The target is 2-amino-4-hydroxy-6-hydroxymethyldihydropteridine pyrophosphokinase from Pseudomonadota.

Target sequence: MNHEVSHTLCYLGLGGNLGHPMALFDEVIDYFRAHSCAKAVRESLRFESAPVDATGPNYVNSVLELMWQGNAEQLLHTCMAIESQLGRVRTTRNAPRPIDVDVLLFGQQTVNTSQLKVPHPRMHLRRFVLDPLLQLNPEIEIPGLGPAKNHLPGTLDQIVKAI

Starting nanobody, numbered sequentially along the chain: EVQLVESGGGLVQAGGSLRLSCAASGSNFEYSSLRWYRQAPGKQRELVASILPLGLAAYVDSVKGRFTISRDNAENTLYLQMNSLKPEDTAVYYCWDRDLSGNANSYWGQGTQVTVSS

Predicted complex (target, then binder):
């Protein structure tokens, strides 16, 4: 029997700076690897940047690439469910900053609803998105904005280091 | 010290069912990410199913629709209900617990054998 299944190449942004962000990222990745609608899950290198609040921990960011069976809204709802599950975890200060799991790209589609904007509207302005994204796919195009690599020079004043 | 003890394995005919249990002690169970892994002879250990602290579950393709992962936070017990078992499901099944509330350490059980005869 022929079972053709349509999957869309997607990119998610992971971010966090509270508790154990490395372990929370592992949880997101492992959840998607166990998810029947997700295939070919691959994570970028993880990057670290200084916090906006000088007294807080550094941020950790990465990008997750996966093939998704479903639409962009279903992917968003999955990301939100994961954030809710992992946002319950208490940190040492009892004021947890939730893990962020953002939809960056959904194939070459454009989505503009009240709940979801794809491509993510600020991804081209953020080195902590561009560095990991370009590490995974140096030639990636952002619909409406051209090659992502063309936007990196405008972000080089942002300090971001691979860890 | 966190200890995980699996039970409920055994020999079953194809098409049959088994329910695995994993009893946890010393765990911050309600704040843990919990998983079942399995390892067939000569193969790498592979993820089967996961369940997050508030009950969000995920399953690999090969078991979706046949296996159900669940957790009882009051009894510190993780379950795997395995239905419509196939010979390909033959493996040692391992419970896994990652404490998300503290040091993010992970812990393994010793495993329980599941054998599915054709």
């Amino acid at each position: 029997m022929n079972h053709e299944v349509s999957h869309t190449l997607c990119y998610l942004g992971l971010g966090g700076n509270l508790g154990h962000p490395m372990a929370l990222f592992d949880e997101v990745i492992d959840y998607f690897r166990a998810h029947s609608c997700a295939k070919a899950v691959r994570e970028s290198l993880r990057f670290e940047s200084a916090p906006v609040d000088a007294t807080g921990p550094n941020y950790v960011n990465s990008v997750l690439e996966l093939m998704w069976q479903g639409n962009a809204e279903q992917l968003l709802h999955t990301c939100m469910a994961i954030e809710s599950q992992l946002g319950r975890v208490r940190t040492t200060r009892n004021a947890p900053r939730p893990i962020d799991v953002d939809v960056l790209l959904f194939g070459q589609q454009t989505v503009n609803t009240s709940q979801l904007k794809v491509p993510h509207p600020r991804m081209h302005l953020r080195r902590f998105v561009l560095d990991p994204l370009l590490q995974l796919n140096p030639e990636i195009e952002i619909p409406g904005l051209g090659p992502a690599k063309n936007h990196l020079p405008g972000t080089l004043d942002q300090i971001v280091k691979a860890i | 010290e966190v200890q995980l003890v699996e039970s409920g394995g055994g020999l079953v005919q194809a098409g049959g069912s088994l329910r695995l249990s994993c009893a946890a002690s010393g765990s911050n169970f309600e704040y843990s990410s919990l998983r079942w892994y399995r390892q067939a002879p000569g193969k790498q250990r592979e993820l089967v199913a996961s369940i997050l602290p508030l009950g969000l579950a995920a399953y690999v393709d090969s078991v979706k629709g046949r296996f159900t992962i669940s957790r009882d936070n009051a009894e510190n017990t993780l379950y795997l209900q395995m239905n419509s078992l196939k010979p390909e499901d033959t493996a040692v099944y391992y419970c896994w617990d990652r404490d998300l509330s503290g040091n993010a350490n992970s812990y393994w059980g010793q495993g329980t054998q599941v054998t599915v005869s054709s």

Nothing here is measured: the structures and outcomes are all computed predictions.

Introducing threonine in place of Leu100, in the binder's CDR3, is predicted to lower binding. Leucine lies against the target's Glu27 and Val89, whereas the shorter, more polar threonine reaches only Glu27. New contacts at binder positions 31 and 52 apparently do not compensate, and the starting sequence remains the working design.

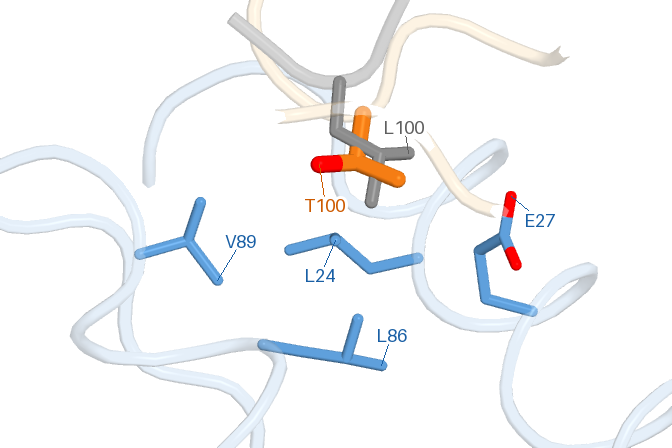
Threonine (orange) in place of Leu100 (gray), with the target's Leu24, Glu27, Leu86 and Val89 (blue). Throughout, dashed lines are the polar contacts of just the one model drawn; the text counts only contacts that most of the models share.

With serine in place of Leu56 in CDR2, the binder is predicted to fall far short of the working design. Leucine nestles among the target's helical residues Tyr31, Ala81, Ile82 and Gln85, and the variant cannot be placed on the target with confidence. A small hydroxyl side chain probably leaves this largely nonpolar patch unfilled.

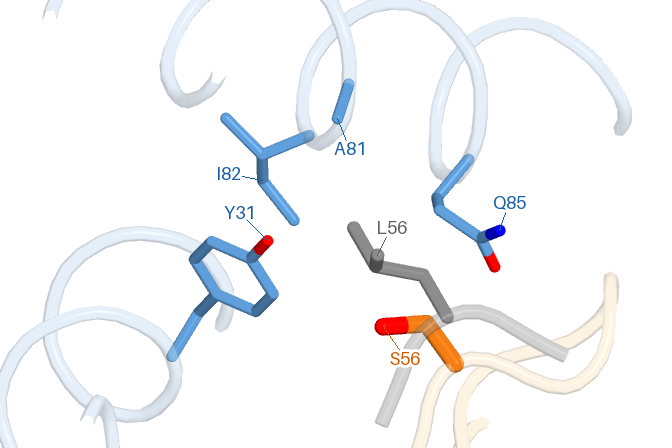
Serine in place of Leu56, with the target's Tyr31, Ala81, Ile82 and Gln85.

The variant with isoleucine in place of Leu54, also in CDR2, is expected to engage the target less strongly than the working design. Both residues make a backbone hydrogen bond to the target's Gln85 and rest against Gln85 and Arg88, so the contacts do not explain the loss. Isoleucine's branch next to the backbone may suit the loop less well.

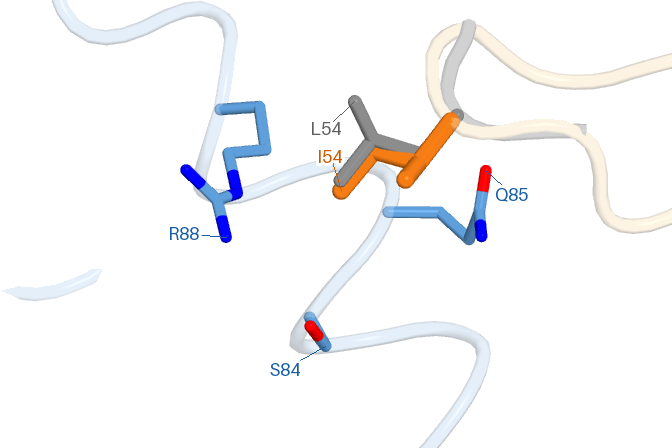
Isoleucine in place of Leu54, with the target's Ser84, Gln85 and Arg88.

Once glutamine is put in place of the binder's Tyr31, in CDR1, the predicted interaction is strengthened. Tyrosine leans on the target's Arg88, while glutamine touches the neighboring loop residue Val89. A slimmer, flexible side chain may fit more easily where that helix ends. Gln31 enters the working design.

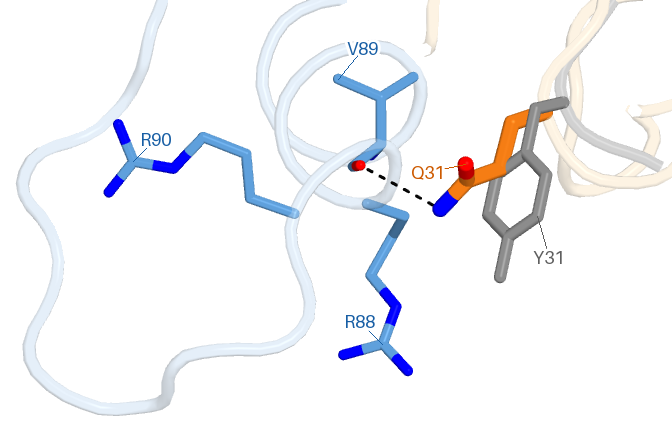
Glutamine in place of the binder's Tyr31, with the target's Arg88, Val89 and Arg90.

Glycine in place of Leu54 appears to impair predicted binding. The backbone hydrogen bond to the target's Gln85 survives, but no side chain is left to lie against that residue, and glycine may also loosen the loop. Together with the isoleucine step, this suggests that leucine's particular shape matters beyond the hydrogen bond.

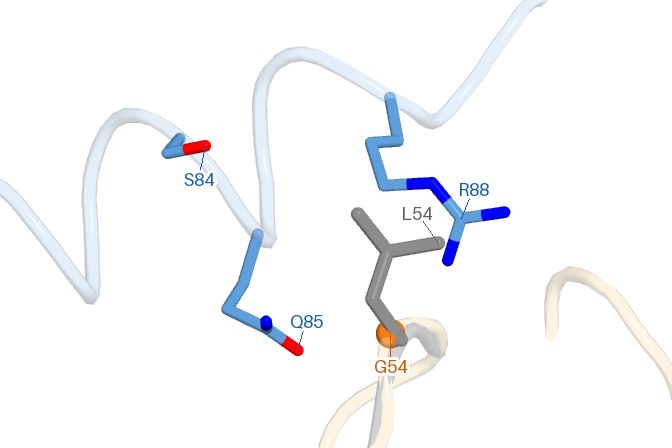
Glycine in place of Leu54, with the target's Ser84, Gln85 and Arg88.

Leucine in place of Ala58, in CDR2, likely makes the nanobody a tighter binder in the model. It keeps alanine's contacts with the target's Tyr31 and Ala34 and extends to His35, plausibly covering more surface at the end of this helix. Elsewhere, the binder's Gln31 gains a hydrogen bond to the target's Arg90 backbone, and its Ser33 and Leu52 settle against Glu27. The costs include a salt bridge from the binder's Asp61 to the target's Lys39. Leu58 is carried forward alongside Gln31.

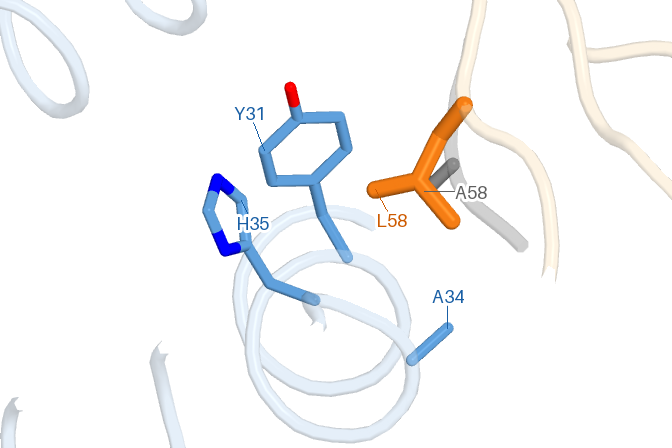
Leucine in place of Ala58, with the target's Tyr31, Ala34 and His35.

Introducing asparagine in place of Leu54 is predicted to lower binding sharply. Leucine holds the target's Gln85 through both backbone and side chain, but the variant has no reliable bound arrangement. Asparagine is near leucine in size, so its polarity may be the difficulty. Given isoleucine and glycine, the position seems to need both leucine's shape and its nonpolar character.

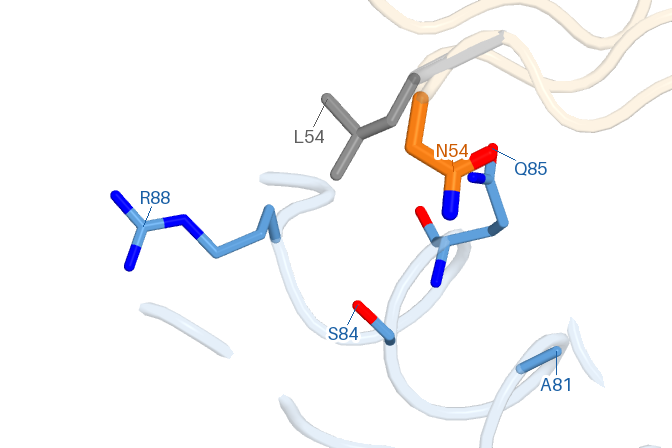
Asparagine in place of Leu54, laid onto the earlier design's pose, with the target's Ala81, Ser84, Gln85 and Arg88.

With serine in place of Leu58, the binder is expected to underperform the working design. Serine touches the target's Tyr31 and Ala34 but falls short of His35, much as alanine does. The Arg90 hydrogen bond and the Glu27 packing that arrive with leucine also disappear, which supports a role for the longer side chain in seating the binder.

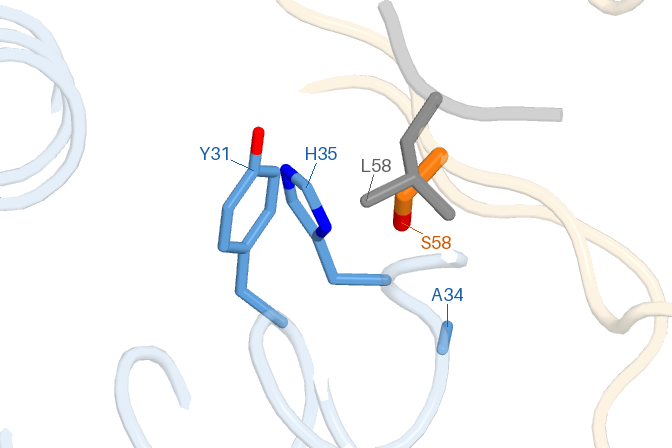
Serine in place of Leu58, with the target's Tyr31, Ala34 and His35.

The variant with phenylalanine in place of Ser33, in CDR1, is predicted to engage the target far less strongly than the working design. Serine sits close against the target's Glu27 and hydrogen bonds to it. Phenylalanine cannot make that bond and probably crowds the site, and no dependable complex emerges.

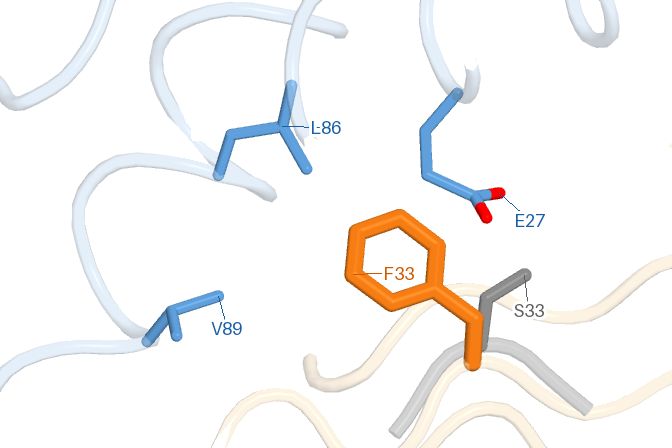
Phenylalanine in place of Ser33, with the target's Glu27, Leu86 and Val89.

Once arginine is put in place of Ser33, the modelled interaction is severely undermined. A positive charge might seem a good partner for the target's Glu27, yet serine's hydrogen bond gives way to an uncertain binding mode. The binder's Arg35 and Arg98 already pair with that glutamate in the starting design. Since both an aromatic and a charged replacement fare badly, lack of room is the simplest inference.

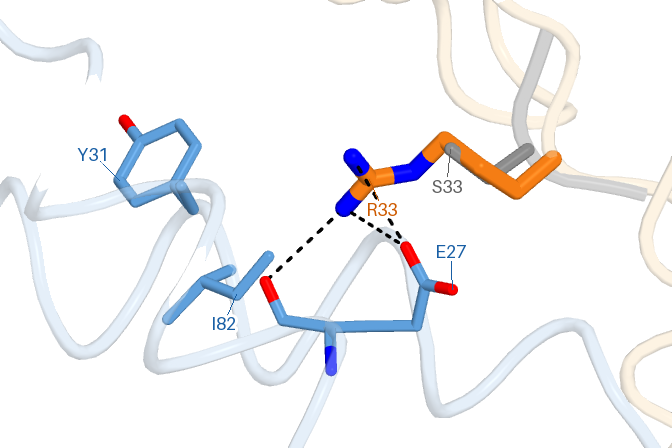
Arginine in place of Ser33, with the target's Glu27, Tyr31 and Ile82.

Isoleucine in place of Leu52, in CDR2, appears to impair predicted binding greatly. Leucine bridges the target's Glu27, Tyr31 and Gln85, while the variant finds no convincing position on the target. The two side chains have the same size and similar chemistry, so branching beside the backbone is a possible cause.

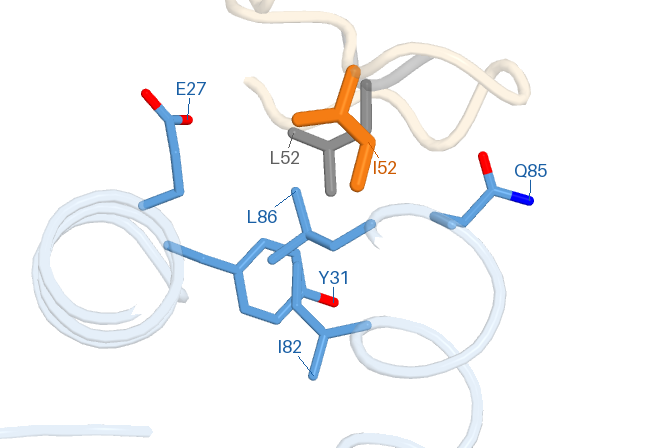
Isoleucine in place of Leu52, with the target's Glu27, Tyr31, Ile82, Gln85 and Leu86.

Tyrosine in place of Leu100 likely makes the nanobody a much looser binder in the model. Leucine here touches the target's Ala23, Leu24, Glu27 and Val89. Tyrosine keeps most of that packing and adds hydrogen bonds to Glu27 and the Ala23 backbone, but the binder's Gln31 loses Val89 and Arg90, and its Ser33 no longer presses against Glu27. The ring may win its own contacts by displacing CDR1. With threonine also weaker, a medium nonpolar side chain seems the best fit.

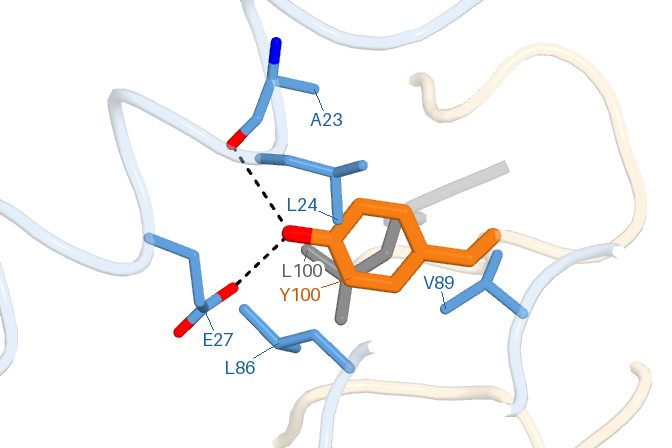
Tyrosine in place of Leu100, with the target's Ala23, Leu24, Glu27, Leu86 and Val89.

Introducing methionine in place of Tyr59, in CDR2, is predicted to raise binding. Neither residue keeps a steady hold on the target. The binder's Ala104 gains contact with the target's His20, while Ser33 and Leu52 lose packing against Glu27 and Leu52 also leaves the target's Tyr31. These shifts do not clearly account for the gain, which may be indirect. Met59 joins Gln31 and Leu58 in the working design.

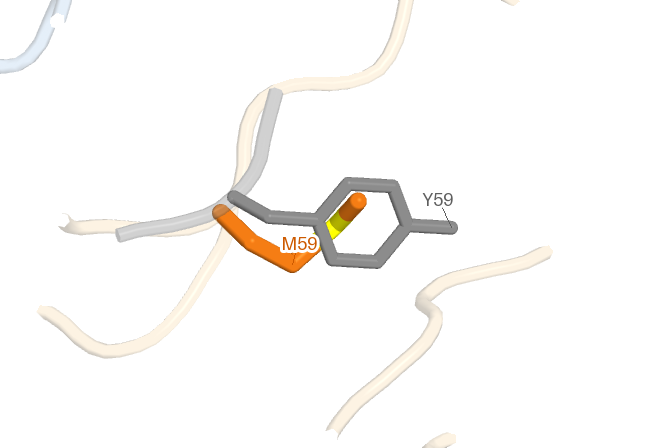
Methionine in place of Tyr59, with no target residue close enough to be drawn.

With arginine in place of Gly102, in CDR3, the binder is expected to roughly match the working design. Glycine only grazes the target's loop residue His20, whereas arginine and the adjacent Ser101 form backbone hydrogen bonds to it. These bonds do not use the new side chain, and the position may simply tolerate bulk. The working design keeps glycine.

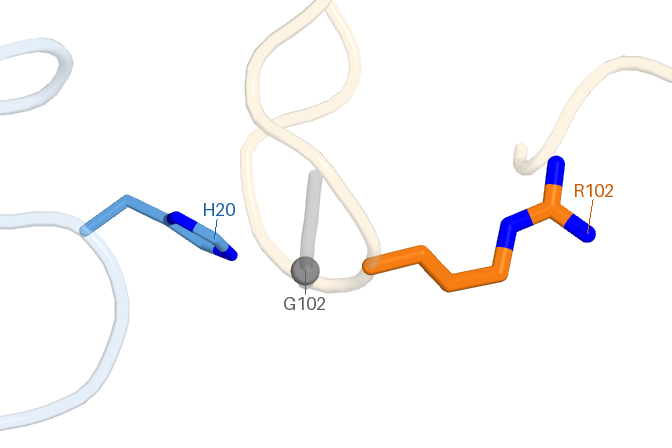
Arginine in place of Gly102, with the target's His20.

The variant with phenylalanine in place of Leu56 is predicted to engage the target far less strongly than the working design. The ring still meets the target's Tyr31 and Gln85, but leucine's contact with Ala81 and its backbone hydrogen bond to Gln85 are gone. Serine seems too small and polar for this patch, and phenylalanine too bulky to settle into it.

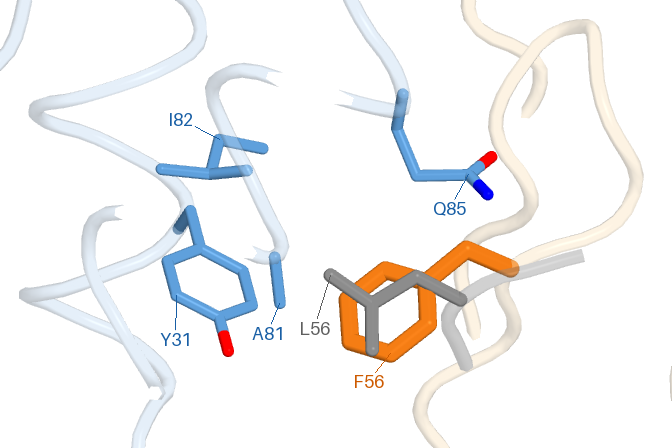
Phenylalanine in place of Leu56, with the target's Tyr31, Ala81, Ile82 and Gln85.

Once tryptophan is put in place of Leu52, the predicted interaction stays about as it is in the working design. Leucine now touches only the target's Gln85. Tryptophan also spreads over Glu27, Tyr31, Ile82 and Leu86 and hydrogen bonds to Glu27, but the binder's Leu56 loses the target's Ala81, which may offset the gain. There is evidently room here, so isoleucine's problem is more plausibly shape than size. Leu52 stays.

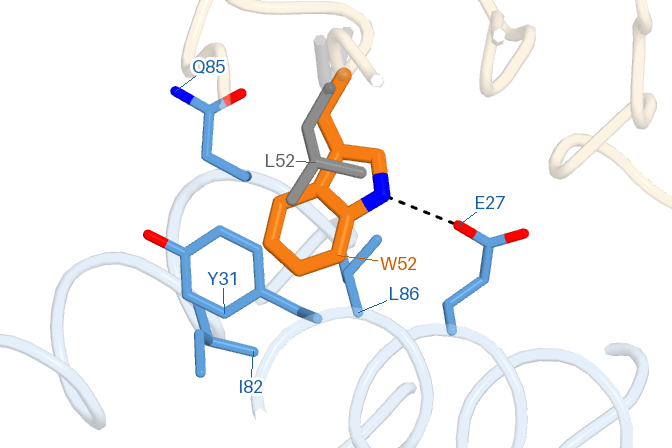
Tryptophan in place of Leu52, with the target's Glu27, Tyr31, Ile82, Gln85 and Leu86.

Asparagine in place of Leu58 appears to impair predicted binding. It stays against the target's Tyr31 and Ala34 and adds a hydrogen bond to the Tyr31 backbone, but it gives up His35, and the binder's Leu54 loses the target's Arg88. Alanine, serine and asparagine all miss His35 and all trail leucine, suggesting that nonpolar reach counts for more here than an added hydrogen bond.

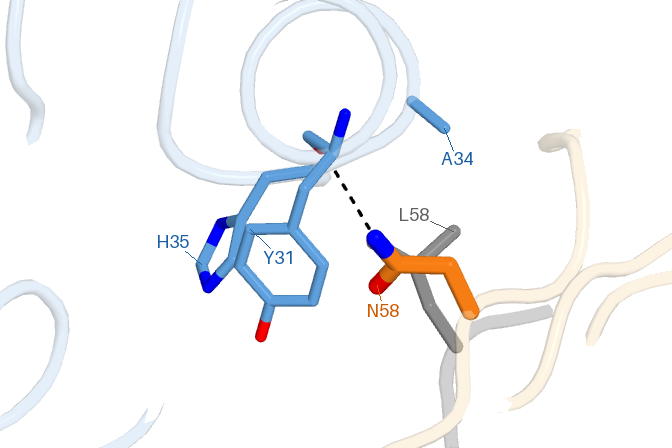
Asparagine in place of Leu58, with the target's Tyr31, Ala34 and His35.

Leucine in place of Trp96, at the base of CDR3, likely makes the nanobody a looser binder in the model. Tryptophan only brushes the target's Glu27, and leucine has no lasting target contact. The binder's Arg98 gains a salt bridge to the target's Asp30, while its Ala104 leaves His20. Direct contacts explain little, though the large ring may help support the loop. Trp96 is retained.

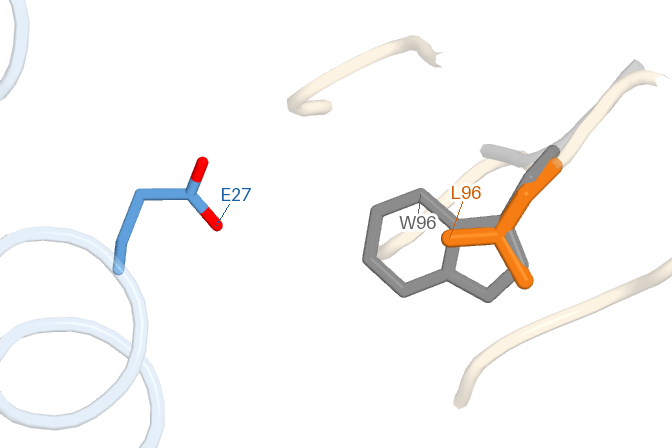
Leucine in place of Trp96, with the target's Glu27.

The best design overall has glutamine in place of Tyr31, leucine in place of Ala58 and methionine in place of Tyr59. It is predicted to bind far better than the starting nanobody, and its interface is modelled with confidence.

Final sequence: EVQLVESGGGLVQAGGSLRLSCAASGSNFEQSSLRWYRQAPGKQRELVASILPLGLALMVDSVKGRFTISRDNAENTLYLQMNSLKPEDTAVYYCWDRDLSGNANSYWGQGTQVTVSS

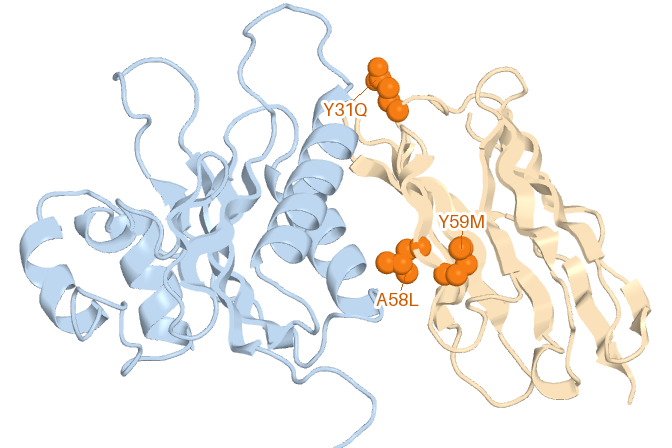
The whole final complex, with the target pale blue, the binder pale orange and the side chains that differ from the start as orange spheres.

Against this target, the predictions favor a row of CDR2 leucines laid across a mostly helical surface. Leu54 and Leu56 cover the target's Tyr31, Ala81, Gln85 and Arg88, the backbone of binder residues 54 to 56 hydrogen bonds to Gln85, and Leu58 extends the patch to Ala34 and His35. Position 52 accepts leucine or tryptophan. The target's acidic Glu27 and Asp30 are met by the binder's small, hydrogen-bonding Ser33 and by Arg35 and Arg98, although those arginines are never varied. A medium nonpolar residue suits position 100 beside them. Glutamine at 31, methionine at 59 and tryptophan at 96 are also favored, despite little direct contact in the final complex.

The predictions disfavor isoleucine at 52 or 54, small or polar residues at 54, 56 or 58, bulk at 33, threonine at 100 and aromatic rings at 56 or 100. Extra hydrogen bonds at 52, 58, 100 and 102 bring no predicted gain, so a close fit that leaves neighboring contacts intact seems to matter more than adding new ones.